# Building a minibinder around a leucine on a HEPN domain

Let's begin with a leucine. It sits on a helix of our target, a HEPN domain-containing protein from a Candidatus Woesearchaeota archaeon, and offers a greasy foothold among charged neighbors. Every structure and outcome we look at is computed, and none comes from a laboratory measurement.

Here is the target: MKEEVRRWMKQAQEDYETAKFNFDGKKYKSAAFWCQQSAEKAFKALLIKKTNEFPRIHDLTKLAKLNGSPLRILELCAKVNPAYTASRYPDSPKKYTKKECGQIIKYCEEVLKWVKKKLNS

And here is our starting binder, 65 residues long: MTEDDLVGYTARELRELIDRLFEVLSEEWQSEDADPEVVKRLIREIMLVDRTAEAQAEAEAEAAQ

A model of the two together, with the target as the first chain:
């Protein structure tokens, strides 16, 4: 496995831990942001492994599709992807409840598990 | 496909092309005889068109100011 791929996945894991830290501190908007960052980096790691090229895409739905993600993962990405949330609630900034953010953290964890499985196959 | 093949398209046209390329990629993944090299090429083409569309959208926004 290329060292660059490993580095990107390590950063994805660190962002996930940052999301959990912010969630525990009741910083729900920040926790959701770090979940998006974590998933984005994980998908980029997998794309770099597949193509040897650095993706400049930030949209989680596009990244998930590029990686051949199953429907479940695509649905989770749509819920984590801030572009989707912004399109439904144009008033800025979106306020996250504890319940919503707790779900986003679980969705992010599931995405990371899927990516780790694909990286090791 | 190369960057030169995309010169002259609007950001909207490039996004429409991206949607069609994603459909082709999805069909290739569902195929019984999917070719990994075809899949890799499609991924690279989508990445190229996407960054071109992004650059074009920025240029159009700047021209509109």
């Amino acid at each position: 496995m290329k060292e660059e791929v490993r580095r990107w996945m390590k950063q994805a894991q660190e962002d996930y831990e940052t999301a959990k830290f912010n969630f525990d501190g009741k910083k729900y908007k920040s926790a959701a942001f770090w979940c998006q960052q974590s998933a984005e980096k994980a998908f980029k790691a997998l794309l770099i492994k597949k193509t040897n090229e650095f993706p400049r895409i930030h949209d989680l739905t596009k990244l998930a599709k590029l990686n051949g993600s199953p429907l479940r993962i695509l649905e989770l990405c749509a819920k984590v992807n801030p572009a989707y949330t912004a399109s439904r609630y144009p008033d800025s900034p979106k306020k996250y409840t504890k319940k919503e953010c707790g779900q986003i953290i679980k969705y992010c964890e599931e995405v990371l598990k899927w990516v780790k499985k694909k990286l090791n196959s | 496909m190369t960057e030169d093949d995309l010169v002259g398209y609007t950001a909207r046209e490039l996004r429409e092309l991206i949607d069609r390329l994603f459909e082709v990629l999805s069909e290739e993944w569902q195929s019984e005889d999917a070719d990994p090299e075809v899949v890799k090429r499609l991924i690279r083409e989508i990445m190229l068109v996407d960054r071109t569309a992004e650059a074009q959208a920025e240029a159009e926004a700047e021209a509109a100011q």

That leucine is target L66, and the binder surrounds it with F22 and L25 from helix 1 and I46 from helix 2. Nearby, binder W29 covers target G68, I43 meets T51, and M47 meets P55. Salt bridges join binder R44 to target E53 and binder D50 to target K62.

A script chooses the swaps. Each candidate is made from the best design so far, which we call the template, and is compared with it.

## 1. R15A

Binding-wise, the R15A variant is predicted to be badly impaired. Binder R15, on helix 1, has no steady contact with the target, yet with alanine the complex cannot be modelled confidently. The contacts do not explain this.

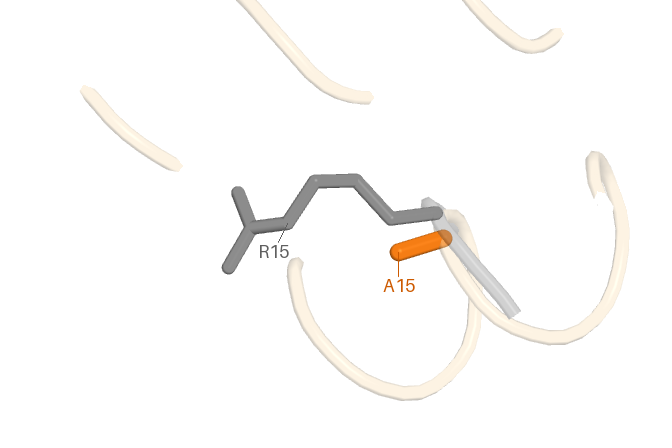
R15A in close-up, with the old side chain gray and the new one orange; target residues, blue in these views, are too distant to appear here. In every panel, a dashed line is a polar contact in that particular model; only those that persist from model to model count as bonds in the text.

## 2. M47F

The M47F variant, set against the template, is a much weaker predicted binder. Methionine on helix 2 rests against target P55, while phenylalanine yields no reliable arrangement. Both are hydrophobic, so perhaps this spot needs a flexible chain that a rigid ring cannot imitate.

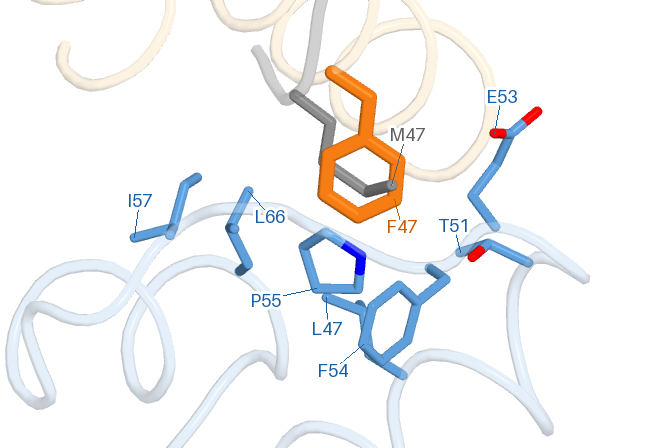
M47F near target T51, E53, P55, I57 and L66.

## 3. V7E

Under V7E, the modelled interface becomes far weaker. Binder V7 lies in a loop with no lasting target contact, and the glutamate version has no trustworthy placement. Any cause may lie within the binder itself.

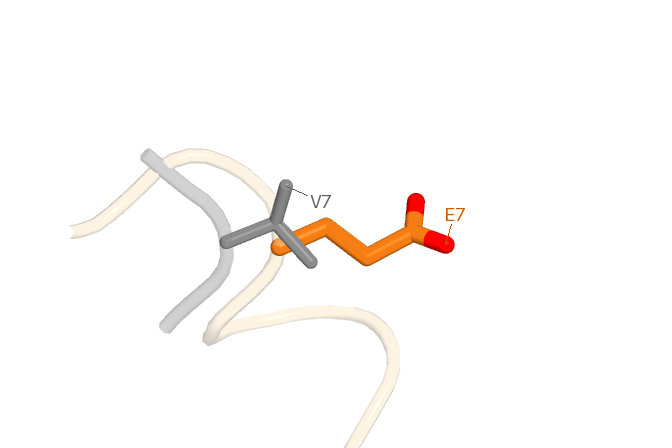
V7E, with no target residue close enough to draw.

## 4. I18E

On this prediction, I18E would make binding much stronger. Isoleucine on helix 1 has no steady partner, but glutamate lies against target K62 and forms a salt bridge with it. That lysine now has an acid from each binder helix, a likely source of the gain.

Elsewhere, binder W29 picks up target K50, and binder K40 reaches T51. Binder R15 also comes near K62, a like-charge pairing that E18 may offset. This candidate becomes the template.

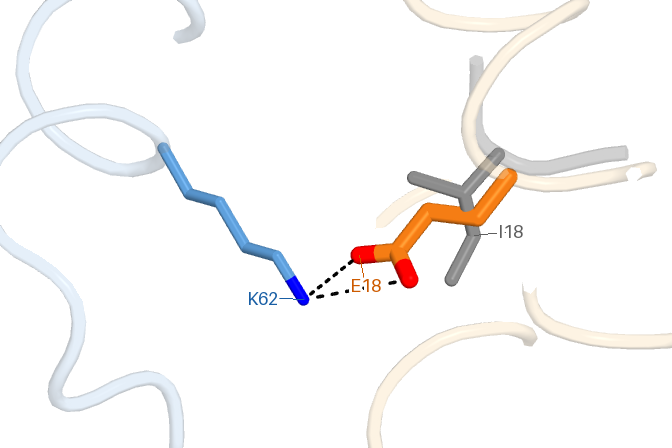
I18E beside target K62.

## 5. L25Y

Looking at L25Y, the predicted binding verdict is strongly unfavorable. Tyrosine keeps this helix 1 position against target L66 and adds a hydrogen bond to its backbone, but binder K40 loses T51. The larger ring may shift the fit, so an extra hydrogen bond is no guarantee.

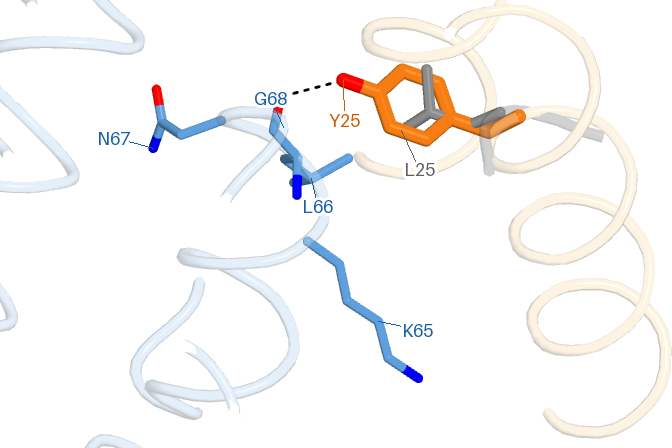
L25Y with target K65, L66, N67 and G68.

## 6. W29G

A note on W29G: expected binding goes sharply down. Tryptophan on helix 1 spreads over target K50, N67 and G68, whereas the glycine variant finds no convincing position. Glycine removes that whole covering surface and may loosen the helix too.

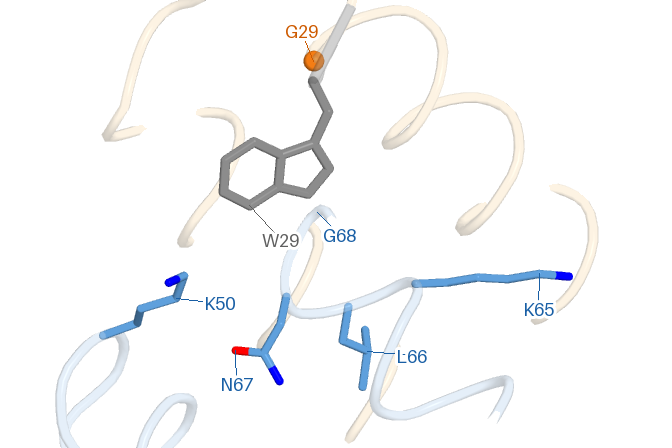
W29G laid onto the earlier design's pose, near target K50, L66, N67 and G68.

## 7. E18S

For binding, the E18S variant is severely impaired in the prediction. We give up the glutamate that pairs with target K62, and no dependable complex emerges. Serine is short and neutral. Since isoleucine also does worse here, the benefit probably comes from charge and reach.

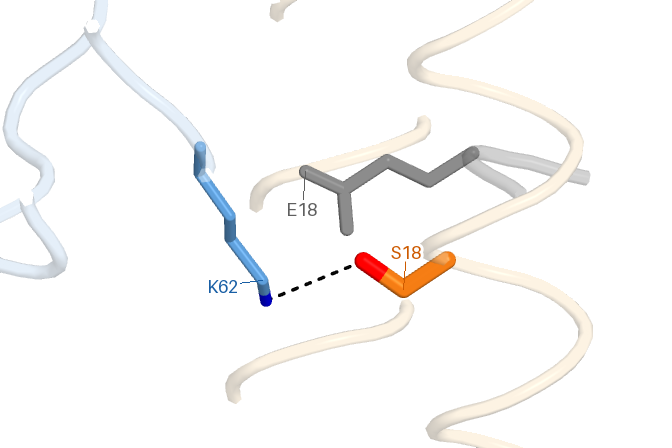
E18S beside target K62.

## 8. D50N

Set against the template, the D50N variant is computed to bind far more weakly. Aspartate on helix 2 touches target I57 and forms a salt bridge with K62; with asparagine, the binder's placement is uncertain. The shape is similar but the charge is gone, suggesting that this particular template relies on it.

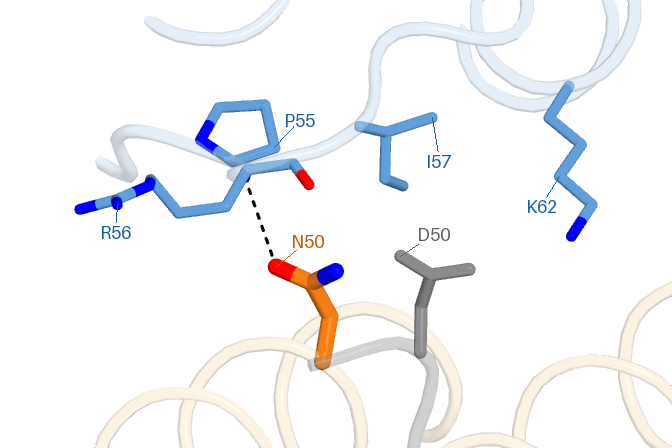
D50N near target P55, R56, I57 and K62.

## 9. M47Q

With M47Q, the predicted interface becomes much weaker. Binder M47 now lies along target E53 and P55, and glutamine gives no credible pose. It has similar length and flexibility but a polar tip. Taken with phenylalanine, this suggests the spot wants a chain both pliable and nonpolar.

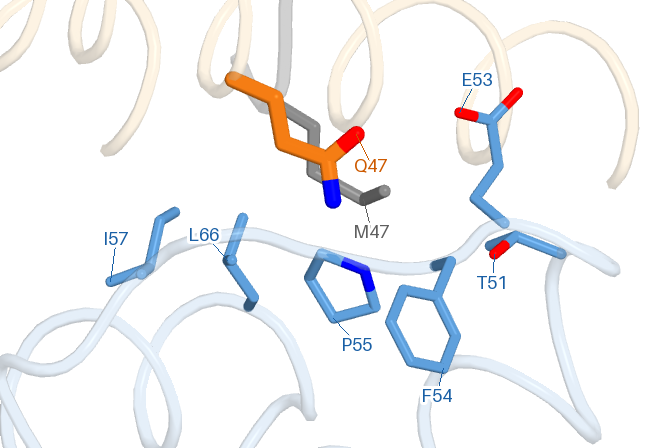
M47Q near target T51, E53, P55 and I57.

## 10. I43L

On this prediction, I43L would weaken binding greatly. Isoleucine on helix 2 nestles among target L47, T51 and L66, and leucine leaves the complex unresolved. We have only moved a branch point, so the fit appears sensitive to exact shape.

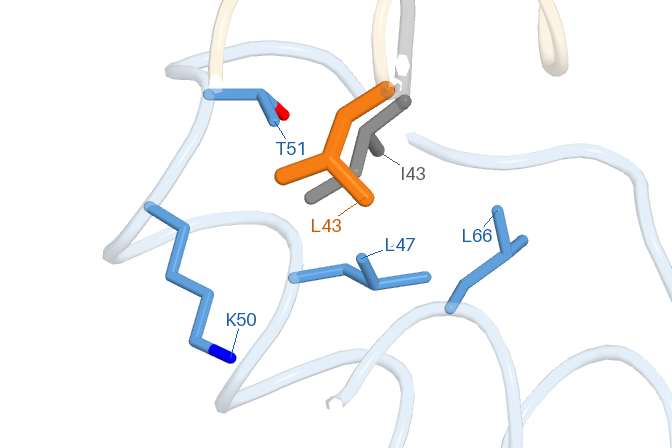
I43L among target L47, K50, T51 and L66.

## 11. W29Y

For W29Y, the computed binding verdict is favorable. Tyrosine gives up tryptophan's contact with target K50, keeps N67 and G68, and now touches L66 and hydrogen-bonds to its backbone. Binder E18 sits less snugly against K62 but keeps its salt bridge.

A ring with a hydroxyl plausibly suits this spot, where a target helix ends and backbone groups are available. We carry Y29 forward alongside E18.

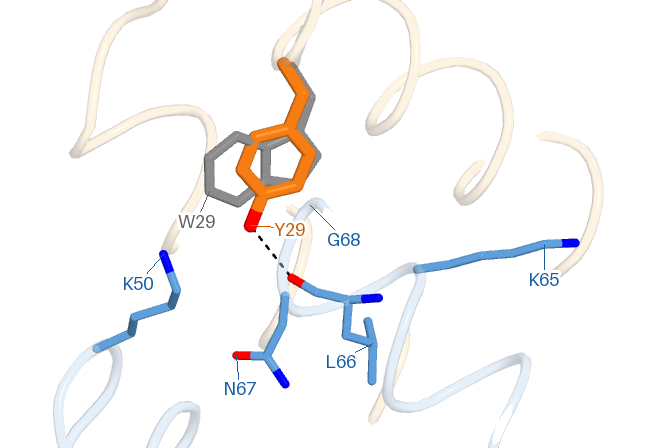
W29Y with target K50, L66, N67 and G68.

## 12. R44K

Now R44K: predicted binding drops steeply. Arginine on helix 2 lies against target E53, forms a salt bridge with it and hydrogen-bonds to the T51 backbone. Lysine holds no steady contact, and the binder adopts a different pose. Positive charge alone seems insufficient; arginine's broad, hydrogen-bonding tip may matter more.

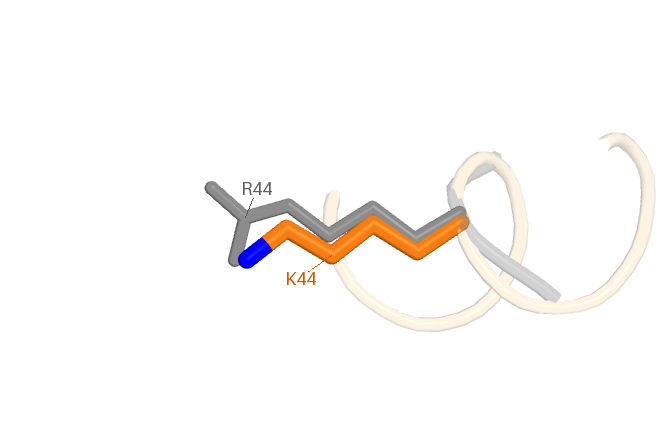
R44K with the old binder laid onto the new pose, where no target residue is near enough to draw.

## 13. L25S

In binding terms, the L25S variant is expected to be heavily impaired. Binder L25 leans on target L66, and with serine there is no settled model of the complex. A small polar side chain presumably leaves that leucine poorly covered.

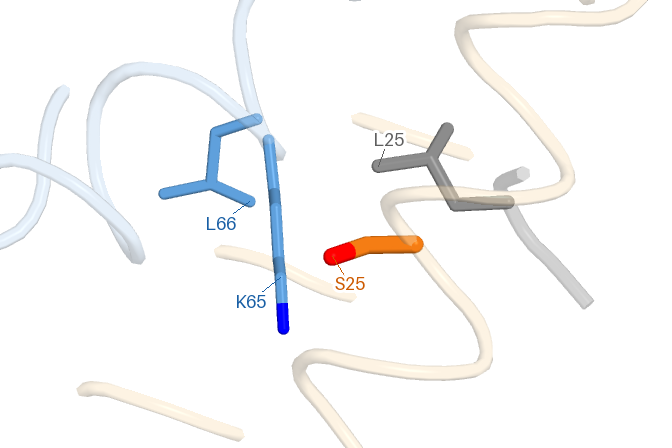
L25S near target K65 and L66.

## 14. R44V

The R44V variant is a far weaker predicted binder than the template. No clear binding arrangement appears. Valine is short and nonpolar, so it probably cannot replace arginine's polar links to target T51 and E53.

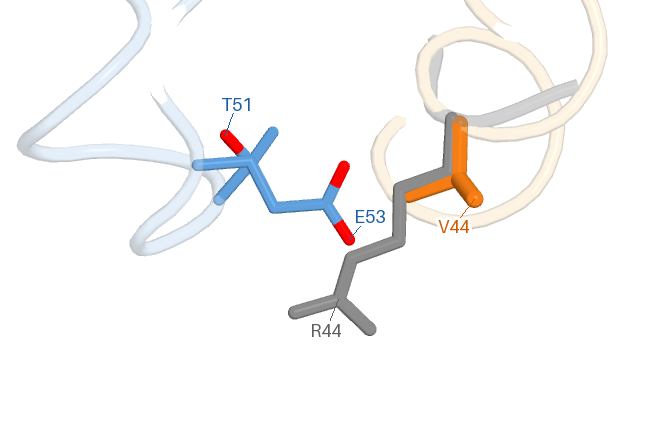
R44V laid onto the earlier design's pose, beside target T51 and E53.

## 15. A34E

Under A34E, the modelled interface becomes stronger. This binder position is in the loop between the helices, and neither alanine nor glutamate touches the target steadily. Extra negative charge might complement a lysine-rich site, but the contacts offer no explanation. E34 joins E18 and Y29 in the template.

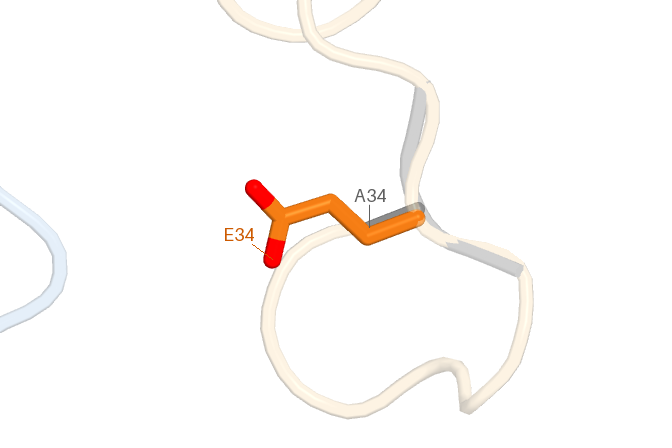
A34E, with no target residue in drawing range.

## 16. L25R

By this prediction, L25R would make binding much weaker. Arginine trades leucine's nonpolar contact with target L66 for a hydrogen bond to its backbone, and brings positive charge near target K50. Meanwhile, binder Y29 loses its own bond to that backbone and its contacts with L66 and N67.

Repulsion and competition may both contribute. With tyrosine and serine also losing, a medium-sized hydrophobic side chain looks best suited here.

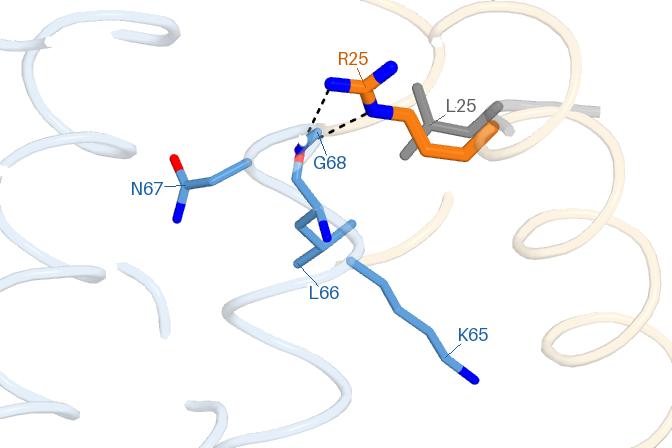
L25R with target K65, L66, N67 and G68.

## 17. I43K

Turning to I43K, the predicted verdict on binding is very unfavorable. The binder loses the isoleucine that meets target L47, T51 and L66, and cannot be placed with confidence. Lysine changes the shape, as leucine does, and probably also puts charge into a largely nonpolar patch.

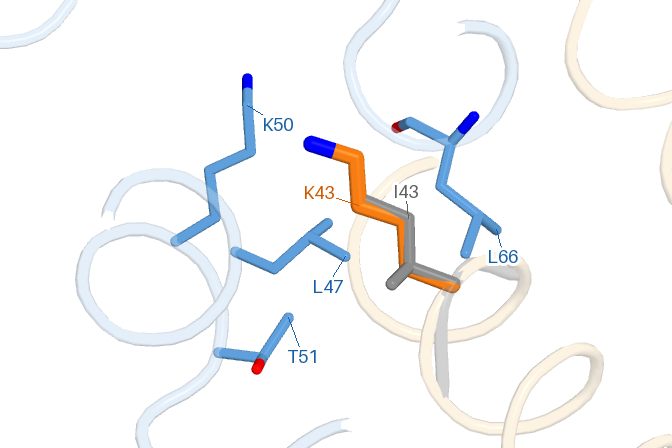
I43K laid onto the earlier design's pose, among target L47, K50, T51 and L66.

## 18. D50N

A note on D50N, now in the current template: predicted binding stays about where it is. Asparagine keeps the contact with target I57 and loses the salt bridge to K62.

Recall that this same swap is very costly in candidate 8. The template has since gained Y29 and E34, which may make the bridge dispensable, though we cannot separate their roles. With no gain, we keep D50.

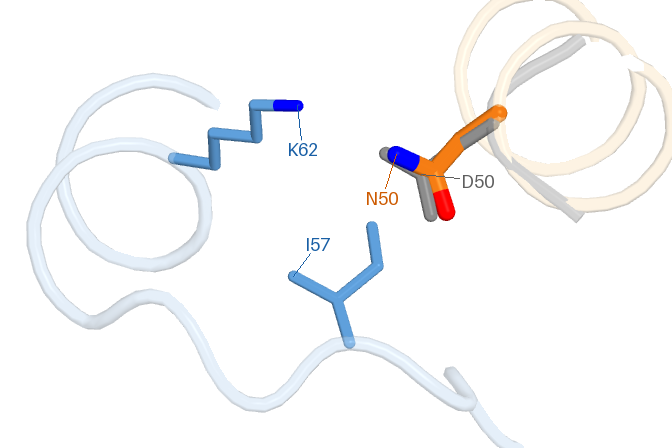
D50N beside target I57 and K62.

## 19. R44Q

Binding-wise, the R44Q variant is predicted to be essentially unchanged. Glutamine still lies against target T51 and E53. It loses arginine's bond to the T51 backbone, and a hydrogen bond to E53 replaces the salt bridge.

So positive charge looks optional in this template. A long side chain with a flat, hydrogen-bonding tip may be what counts, although lysine and valine are tested before E34 arrives. We keep R44.

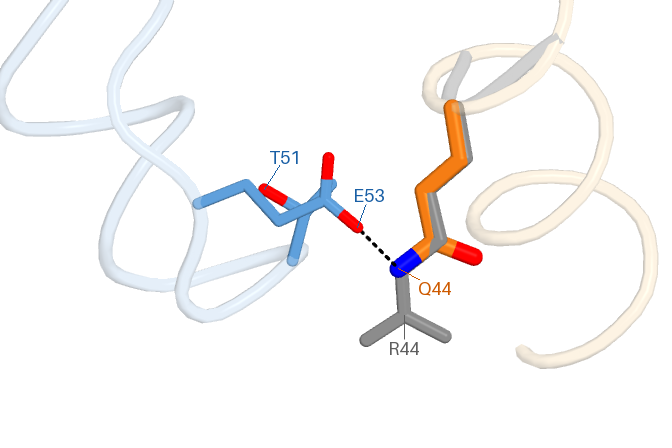
R44Q beside target T51 and E53.

## What this target wants

Our best design is candidate 15, which carries I18E, W29Y and A34E. It is predicted to bind far better than the start, with a confidently modelled interface.

Here is its sequence: MTEDDLVGYTARELRELEDRLFEVLSEEYQSEDEDPEVVKRLIREIMLVDRTAEAQAEAEAEAAQ

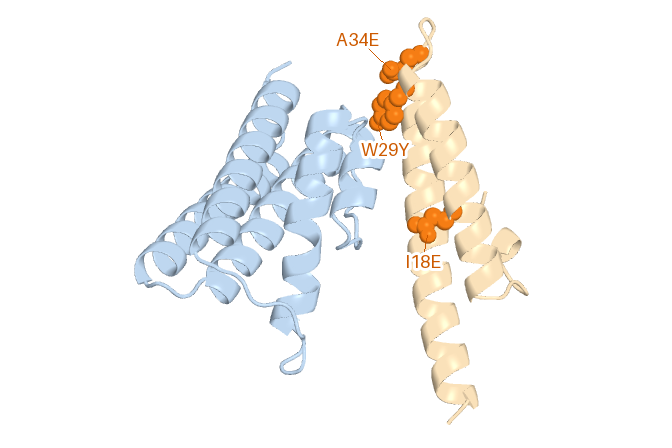
The whole final complex, with the target pale blue, the binder pale orange and the side chains that differ from the start as orange spheres.

The predictions favor a closely fitted hydrophobic center around target L66. On the binder, that means leucine at 25 and isoleucine at 43, supported by F22 and I46, which remain untested. Next door, they favor flexible, nonpolar methionine at 47 against target P55.

Around that center, they favor glutamate at binder position 18 to pair with target K62, and tyrosine at 29 to cover N67 and G68 and bond to the L66 backbone. Position 44 takes arginine or, in the final design, glutamine to engage target T51 and E53. Aspartate is the safer choice at 50, since asparagine matches it only in the later template. Away from steady contact, the predictions prefer V7, R15 and E34, for reasons we cannot see at the interface.

Finally, they argue against bulky or polar replacements in the center, positive charge at binder positions 25 and 43, and stripping the ring from 29. Even gentle-looking swaps, such as leucine at 43 or lysine at 44, carry a large predicted cost.